Nanobody design against an Archangiaceae response regulatory domain

This site asks a binder to handle two kinds of chemistry at once: a helix lined with acidic side chains and, beside it, a hydrophobic patch bordered by a loop. The target is a response regulatory domain-containing protein from Archangiaceae. All structures here, and the effect of every sequence change, are computed rather than measured.

Target sequence: MVEDNEDIREGLTDLLESEGYSVVGTASAEDGLARLRTEVFHLVITDYMLPGENGGWMLEQAEREQRLRDTPAVMITAHPRVKPPPGVRLVHKPLDIDDFLRLVDHSVRPPPRAVGA

Starting nanobody: EVQLQASGGGLVQAGGSLRLSCAASRSLSSFLRSGWYRQAPGKQRELVASITLYGRTNYPDSVKGRFAISRDNAENTVYLQMNSLKPEDTAVYYCNTLDLNGNVFWGQGTQVTVSS

Modelled complex:
């Protein structure tokens, strides 16, 4: 999750962790990209408007570097005319908390099936 | 549009207690985080307590163990219980809320005065 506002980032982290998700929050697109280079995620969520590079840039760079793979990606924006990178879901603000939680639940890559091992 | 009504301030002797209330015009479940801040004359506004939607709290060391933030979703009210008050706690206290879209809503201040 990439969100530059520390208070929102902490609140969303608490919300998602309380719902049972493991969350990595970053304050910038550049830091988000660095995490995508080193870890595998089940969902990537980013704001479009970030200090420095935007969320679209991060997703395009991760795809170019083959670090996004098949991970679902969601980009959130207040801008009406943003075109998302191919395969990225664009969601417009405003959102309420229930809509956000439904978005996450429906977007996250299914967990690996339990193996009868 | 969100309106916050802060109340419960007053004059209290050192070592005493007060409970501040912040009533919201909208359900507290629509906010990621609520907080209490204070501003003494000639100083910048500082956080004294915060609480997230699921109840995680944070306090600066200056008030930790003396202040407790809580919320009542049925009353749409955030509370600040202030115990063992000291003269340096004298300030105007403000509540706020933050939604997931970055909107911050502030209540009007309530004066707390702690006499020695």
């Amino acid at each position: 999750m990439v969100e530059d506002n520390e208070d929102i980032r902490e609140g969303l982290t608490d919300l998602l962790e309380s719902e049972g998700y493991s969350v990595v929050g970053t304050a910038s697109a550049e830091d988000g990209l660095a995490r995508l280079r080193t870890e595998v995620f089940h969902l990537v969520i980013t704001d479009y408007m970030l200090p420095g590079e935007n969320g679209g840039w991060m997703l395009e760079q991760a795809e170019r570097e083959q670090r996004l793979r098949d991970t679902p990606a969601v980009m959130i924006t207040a801008h009406p005319r943003v075109k998302p990178p191919p395969g990225v879901r664009l969601v417009h603000k405003p959102l309420d908390i229930d809509d956000f939680l439904r978005l996450v639940d429906h977007s996250v890559r299914p967990p690996p099936r339990a193996v009868g091992a | 549009e969100v309106q916050l009504q802060a109340s419960g301030g007053g004059l209290v002797q050192a070592g005493g207690s007060l409970r501040l209330s912040c009533a919201a015009s909208r359900s507290l479940s629509s906010f990621l985080r609520s907080g209490w801040y204070r501003q003494a004359p000639g100083k910048q506004r500082e956080l004294v307590a915060s609480i997230t939607l699921y109840g995680r709290t944070n306090y600066p060391d200056s008030v930790k163990g003396r202040f407790a933030i809580s919320r009542d979703n049925a009353e749409n009210t955030v509370y600040l219980q202030m115990n063992s008050l000291k003269p340096e706690d004298t300030a105007v206290y403000y509540c706020n809320t933050l939604d997931l879209n970055g909107n911050v809503f502030w209540g009007q201040g309530t004066q707390v005065t702690v006499s020695s």

Numbering is sequential along each chain and follows no antibody scheme. In CDR1, binder L32 lies against target I8, G11, L12 and I97, while R33 forms a salt bridge with target D7. In CDR2, T52 and R56 engage target D14, L53 rests on target I97, and Y54 reaches target L15, S18 and E19. In CDR3, L98 covers target D7 and I8, and L100 and N101 follow the target from P94 to I97. Each variant is built on and compared with the reference, the best design so far. Replacements are always in the binder.

L32F/L100E makes the modelled interaction much weaker. The variant has no reliable pose, so its contacts are unknown. A ring may crowd the snug site of binder L32, and a glutamate may be repelled by target D96, but the two effects cannot be separated.

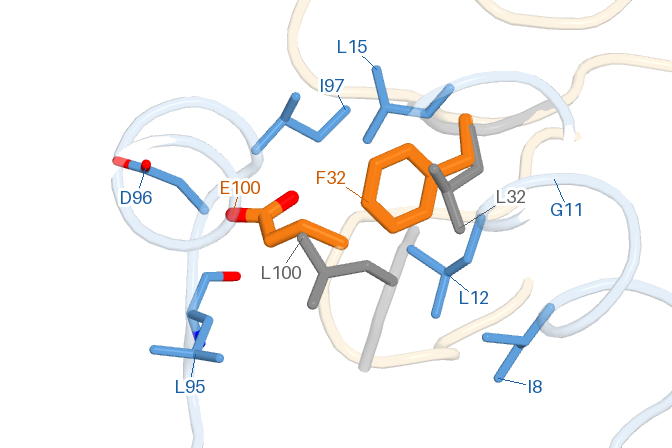
L32F/L100E laid onto the reference pose, with old side chains gray, new ones orange, and target residues including I8, L12 and D96 blue. Here and below, any dashes link polar atoms that lie close in one sampled model; only those that persist from model to model count as bonds in the text.

F31Y/Y54R strengthens the modelled interaction and becomes the reference. Binder R54 keeps the tyrosine's contacts with target L15 and S18, adds D14, and hydrogen-bonds to S18 instead of E19. Binder Y31 loses a faint contact with target I97, while R33 settles against target D7. A positive charge plausibly suits the acidic helix, though either replacement could contribute.

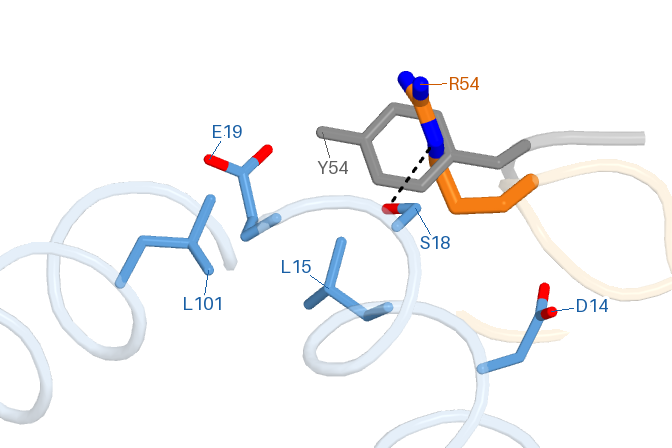
Y54R beside target D14, L15, S18 and E19.

With R56L/L100Y, the modelled interaction weakens sharply, and no dependable pose emerges. Leucine cannot reproduce the salt bridges from binder R56 to target D14 and E17, and tyrosine may be too bulky beside target L95 and D96.

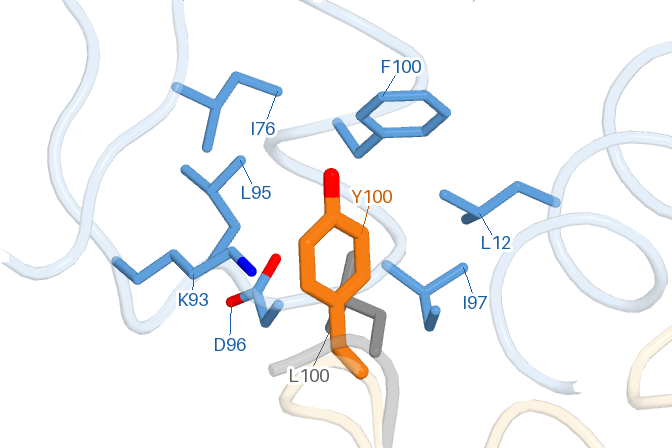
L100Y near target L95, D96 and I97.

L100A alone gives a weaker modelled interaction. Leucine rests on target L95 and D96, whereas alanine only grazes I8, L95 and I97, and binder R33 loses its packing against target D7. A methyl group appears too small to fill this space.

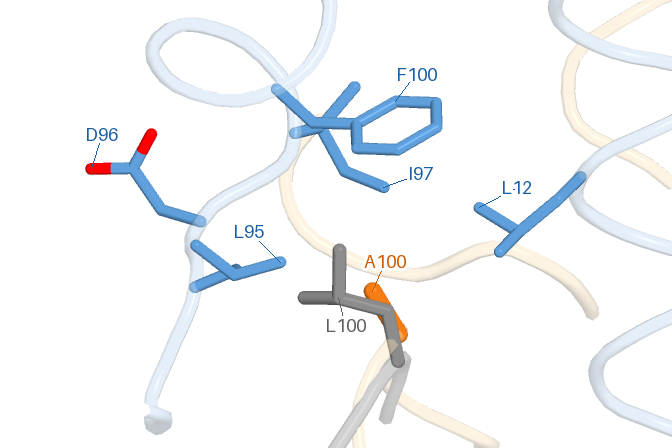
L100A with target L12, L95, D96 and I97.

L100F/N101Q leaves the modelled interaction far weaker, with the binder's placement uncertain. In the reference, binder N101 touches target P94 and hydrogen-bonds to the L95 backbone. Glutamine's extra carbon could misalign that bond, or the neighboring phenylalanine could fit poorly.

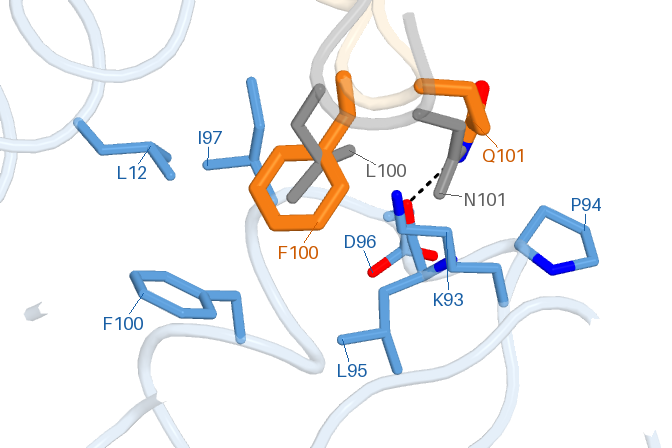
L100F/N101Q along target P94, L95 and D96.

R56Y by itself greatly weakens the modelled interaction. No trustworthy pose shows where the tyrosine goes, but a neutral ring cannot form arginine's salt bridges with target D14 and E17, which suggests that charge pairing matters here.

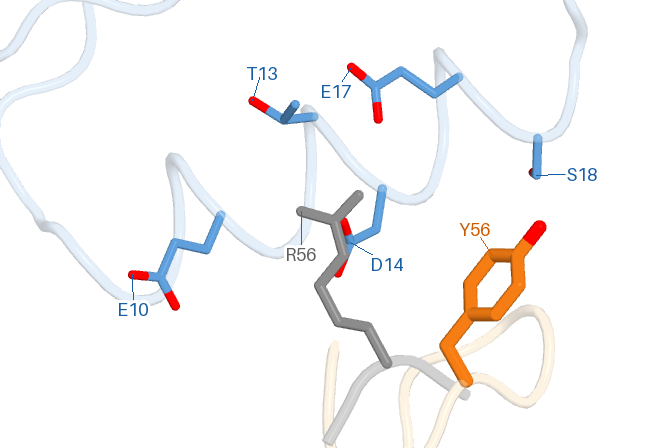
R56Y near target E10, D14 and E17.

S30G/L100I makes the modelled interaction stronger, and both replacements are carried forward. Binder I100 retains target L95 and D96 and adds L12, I97 and F100. Binder G30, like the serine, only brushes target I97, and R54 gains a salt bridge to target E19. Isoleucine branches closer to the backbone than leucine and may fit the hydrophobic patch better, although glycine could also help by loosening CDR1.

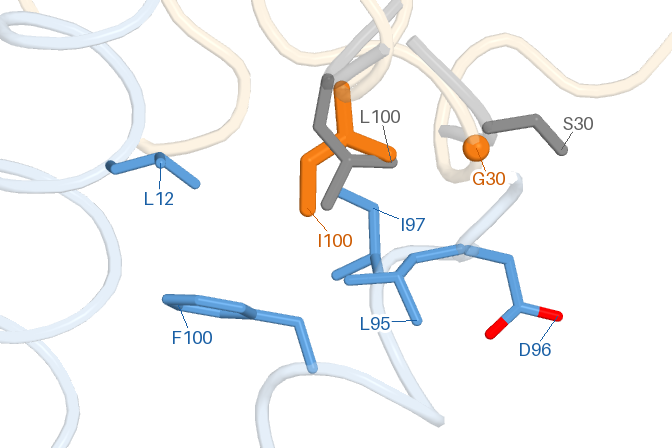
S30G/L100I with target L12, L95, I97 and F100.

The modelled interaction weakens with G30R/R56S. Binder position 30 stays marginal, while position 56 trades its salt bridge with target D14 for a hydrogen bond. Binder L32 also loses target G11, and N58 loses a hydrogen bond to target E10. Serine may be only a partial substitute for the charge.

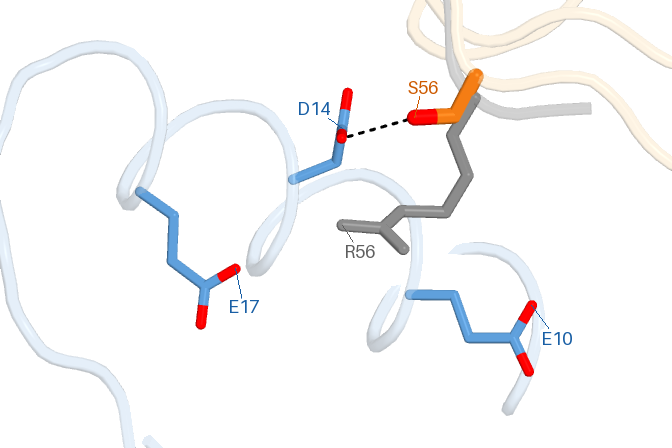
R56S facing target E10, D14 and E17.

I100L/N101D produces a much weaker modelled interaction. Leucine keeps target L12, L95 and F100 but loses D96 and I97. Aspartate stays against target P94 without the hydrogen bond to the L95 backbone, perhaps because it lacks asparagine's donor group. Both losses fall along the same stretch of target.

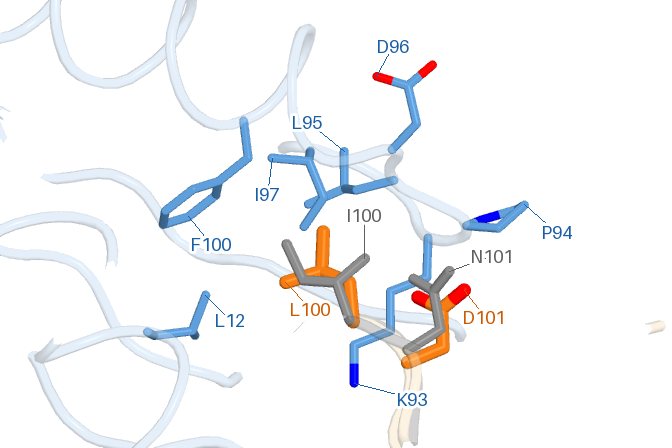
I100L/N101D beside target P94, L95, D96 and I97.

For S29N/N101F, the modelled interaction is far weaker and the pose unresolved. Binder S29 hardly meets the target in the reference, so the likelier cause is phenylalanine's inability to hydrogen-bond to target L95, though this pair does not isolate it.

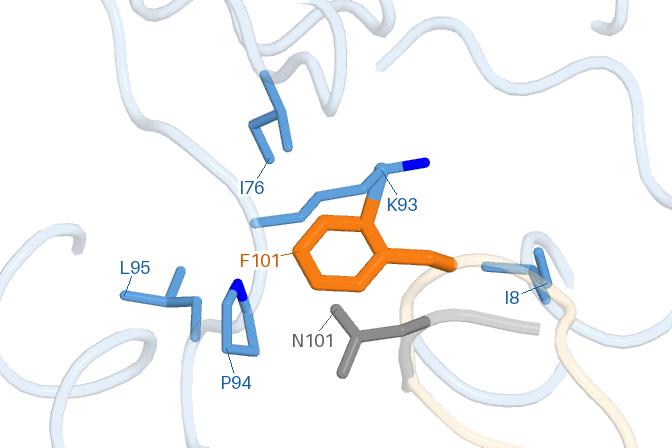
N101F near target K93, P94 and L95.

L98Y/G102V weakens the modelled interaction severely. Yet binder Y98 keeps target D7 and I8 and adds a hydrogen bond to D7. Binder V102 meets target N5 and I8, where glycine only skimmed I8, and T52 gains target G11. These added contacts do not explain the result.

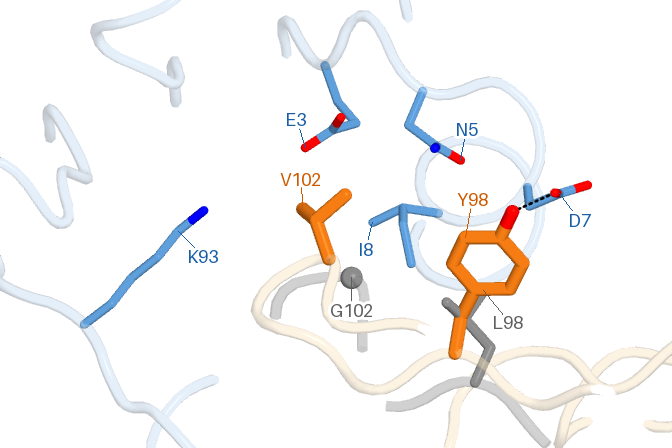
L98Y/G102V with target N5, D7 and I8.

R33K yields a stronger modelled interaction and joins the reference. Lysine, like the arginine before it, lies against target D7 and forms salt bridges with D7 and E10. The gain belongs to this single replacement, but the unchanged contacts leave its cause open. The smaller charged group may simply sit more easily between the two acids.

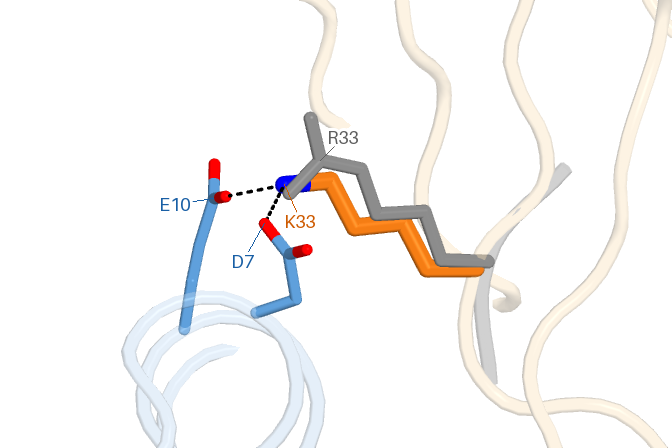
R33K beside target D7 and E10.

With I100W, the modelled interaction becomes much weaker, and the binder cannot be placed reliably. Isoleucine fits among target L12, L95, D96, I97 and F100, a space that is probably too tight for tryptophan's rigid double ring.

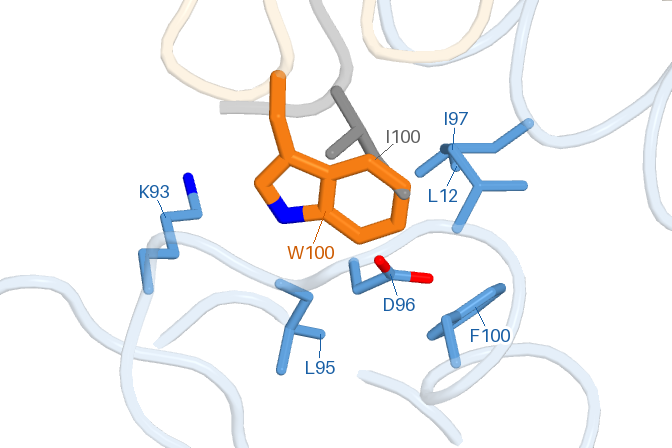
I100W among target L12, L95, I97 and F100.

L32F/L53I also brings a large drop in the modelled interaction and leaves no credible pose. In the reference, binder L32 sits against target I8, G11 and L12, and L53 against target I97. Both variants containing L32F fare badly, which is consistent with crowding at the helix, but neither tests it alone.

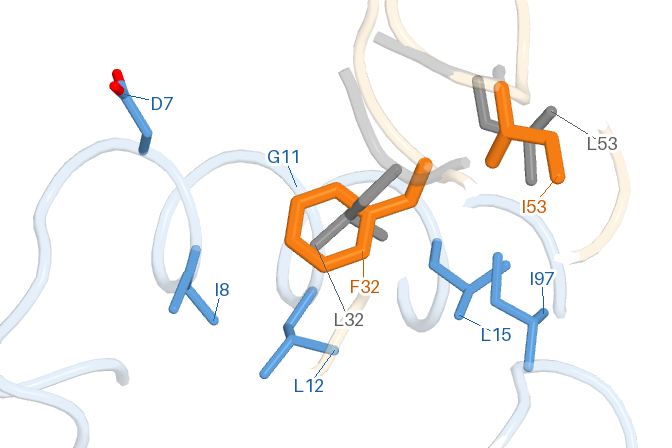
L32F/L53I near target I8, G11, L12 and I97.

G55D/I100L makes the modelled interaction weaker. Leucine this time gives up target L12 and F100, again covering less than isoleucine. Binder D55 finds no stable partner, T52 loses its packing on target D14, and R56 loses its salt bridge to target E17. An added negative charge may disturb CDR2 beside the acidic helix.

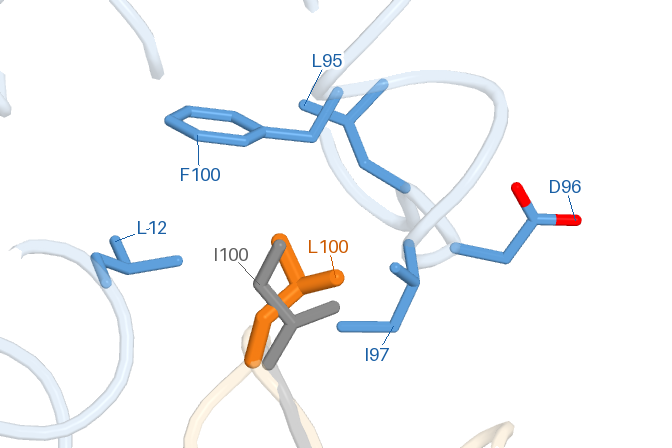
I100L with target L12, L95, I97 and F100.

Under R54N/G102M, the modelled interaction weakens greatly. The shorter, neutral asparagine keeps target S18 but loses D14, L15 and the salt bridge to E19. Binder M102 reaches target N5 and I8, while I100 loses target I97. Lost reach in CDR2 and added bulk in CDR3 are both plausible causes.

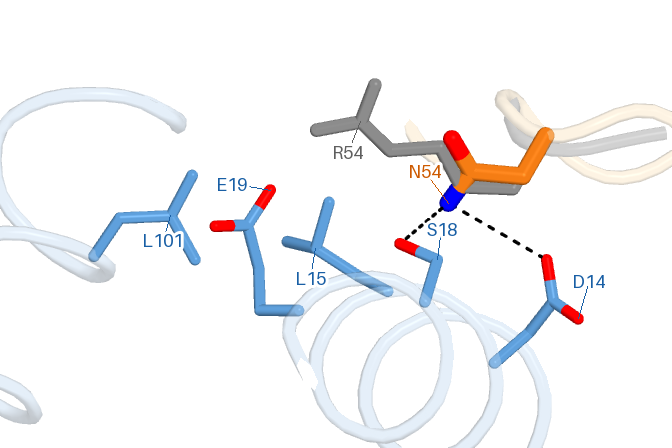
R54N near target D14, L15, S18 and E19.

G30K/R54Y results in a weaker modelled interaction. Binder K30 remains at the fringe of target I97. Tyrosine contacts target L15 and S18 and makes a backbone hydrogen bond with D14, but its link to E19 is a hydrogen bond in place of a salt bridge. The lost charge may account for the decline.

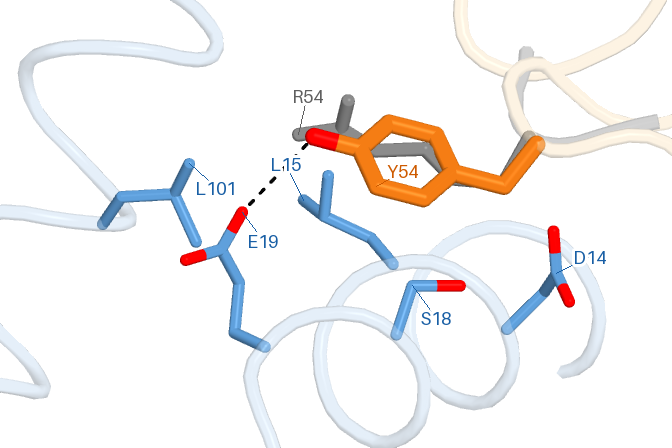
R54Y beside target D14, L15, S18 and E19.

K33R/R54Y, restoring two starting residues, makes the modelled interaction much weaker. Binder R33 keeps the salt bridges to target D7 and E10, while Y54 again offers target E19 only a hydrogen bond. Binder T52 loses target E10, and R56 loses its salt bridge to target D14, suggesting that the contacts along this helix depend on one another.

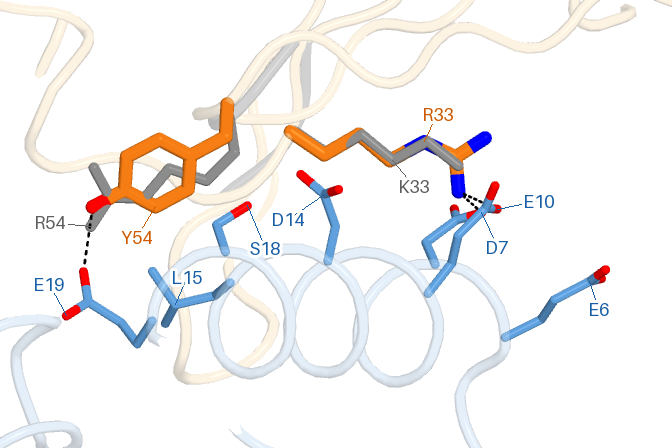
K33R/R54Y along target D7, E10, D14 and E19.

G30N/L53M weakens the modelled interaction. Binder position 30 still just grazes target I97, and methionine rests on I97 as leucine does, so the contacts offer no clear reason.

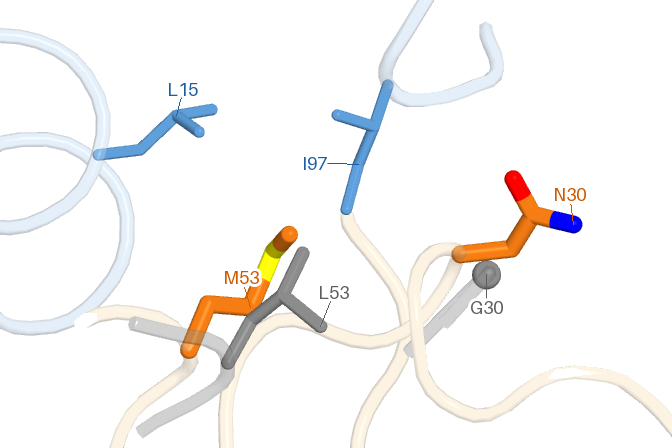
G30N/L53M with target L15 and I97.

The best design overall carries S30G/F31Y/R33K/Y54R/L100I. Its modelled interaction is much stronger than that of the starting nanobody, and its interface is predicted with moderate confidence.

Final sequence: EVQLQASGGGLVQAGGSLRLSCAASRSLSGYLKSGWYRQAPGKQRELVASITLRGRTNYPDSVKGRFAISRDNAENTVYLQMNSLKPEDTAVYYCNTLDINGNVFWGQGTQVTVSS

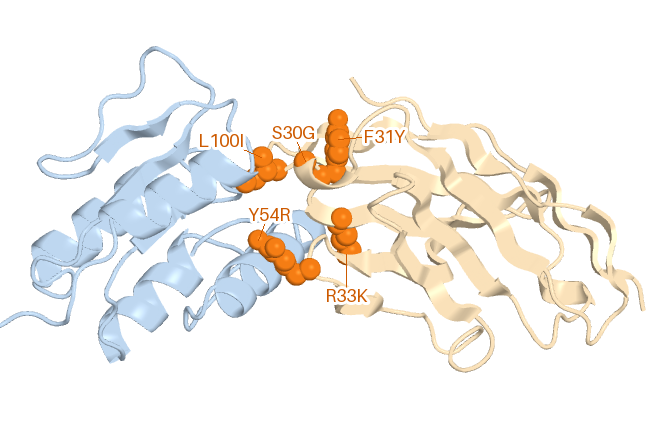
The final complex, with the target pale blue, the binder pale orange, and side chains that differ from the start as orange spheres.

Along the acidic helix, the predictions favor positive side chains: binder K33 for target D7 and E10, R56 for target D14 and E17, and R54 for target E19, supported by hydrogen bonds from binder T52 and N58. Over the hydrophobic patch they favor medium-sized aliphatic residues, with leucines at binder positions 32, 53 and 98 and isoleucine at 100, next to an N101 that bonds to the target backbone. Binder G30 and Y31 are retained without separate evidence of benefit.

The clearest things to avoid are alanine or tryptophan at binder position 100 and tyrosine at 56. Paired replacements also argue, less directly, against neutral residues at 54 or 56, aromatic rings at 32 or 98, acids at 55 or 100, replacing N101, and enlarging G102. In these predictions, matching charge and side-chain shape appears to matter more than simply adding contacts.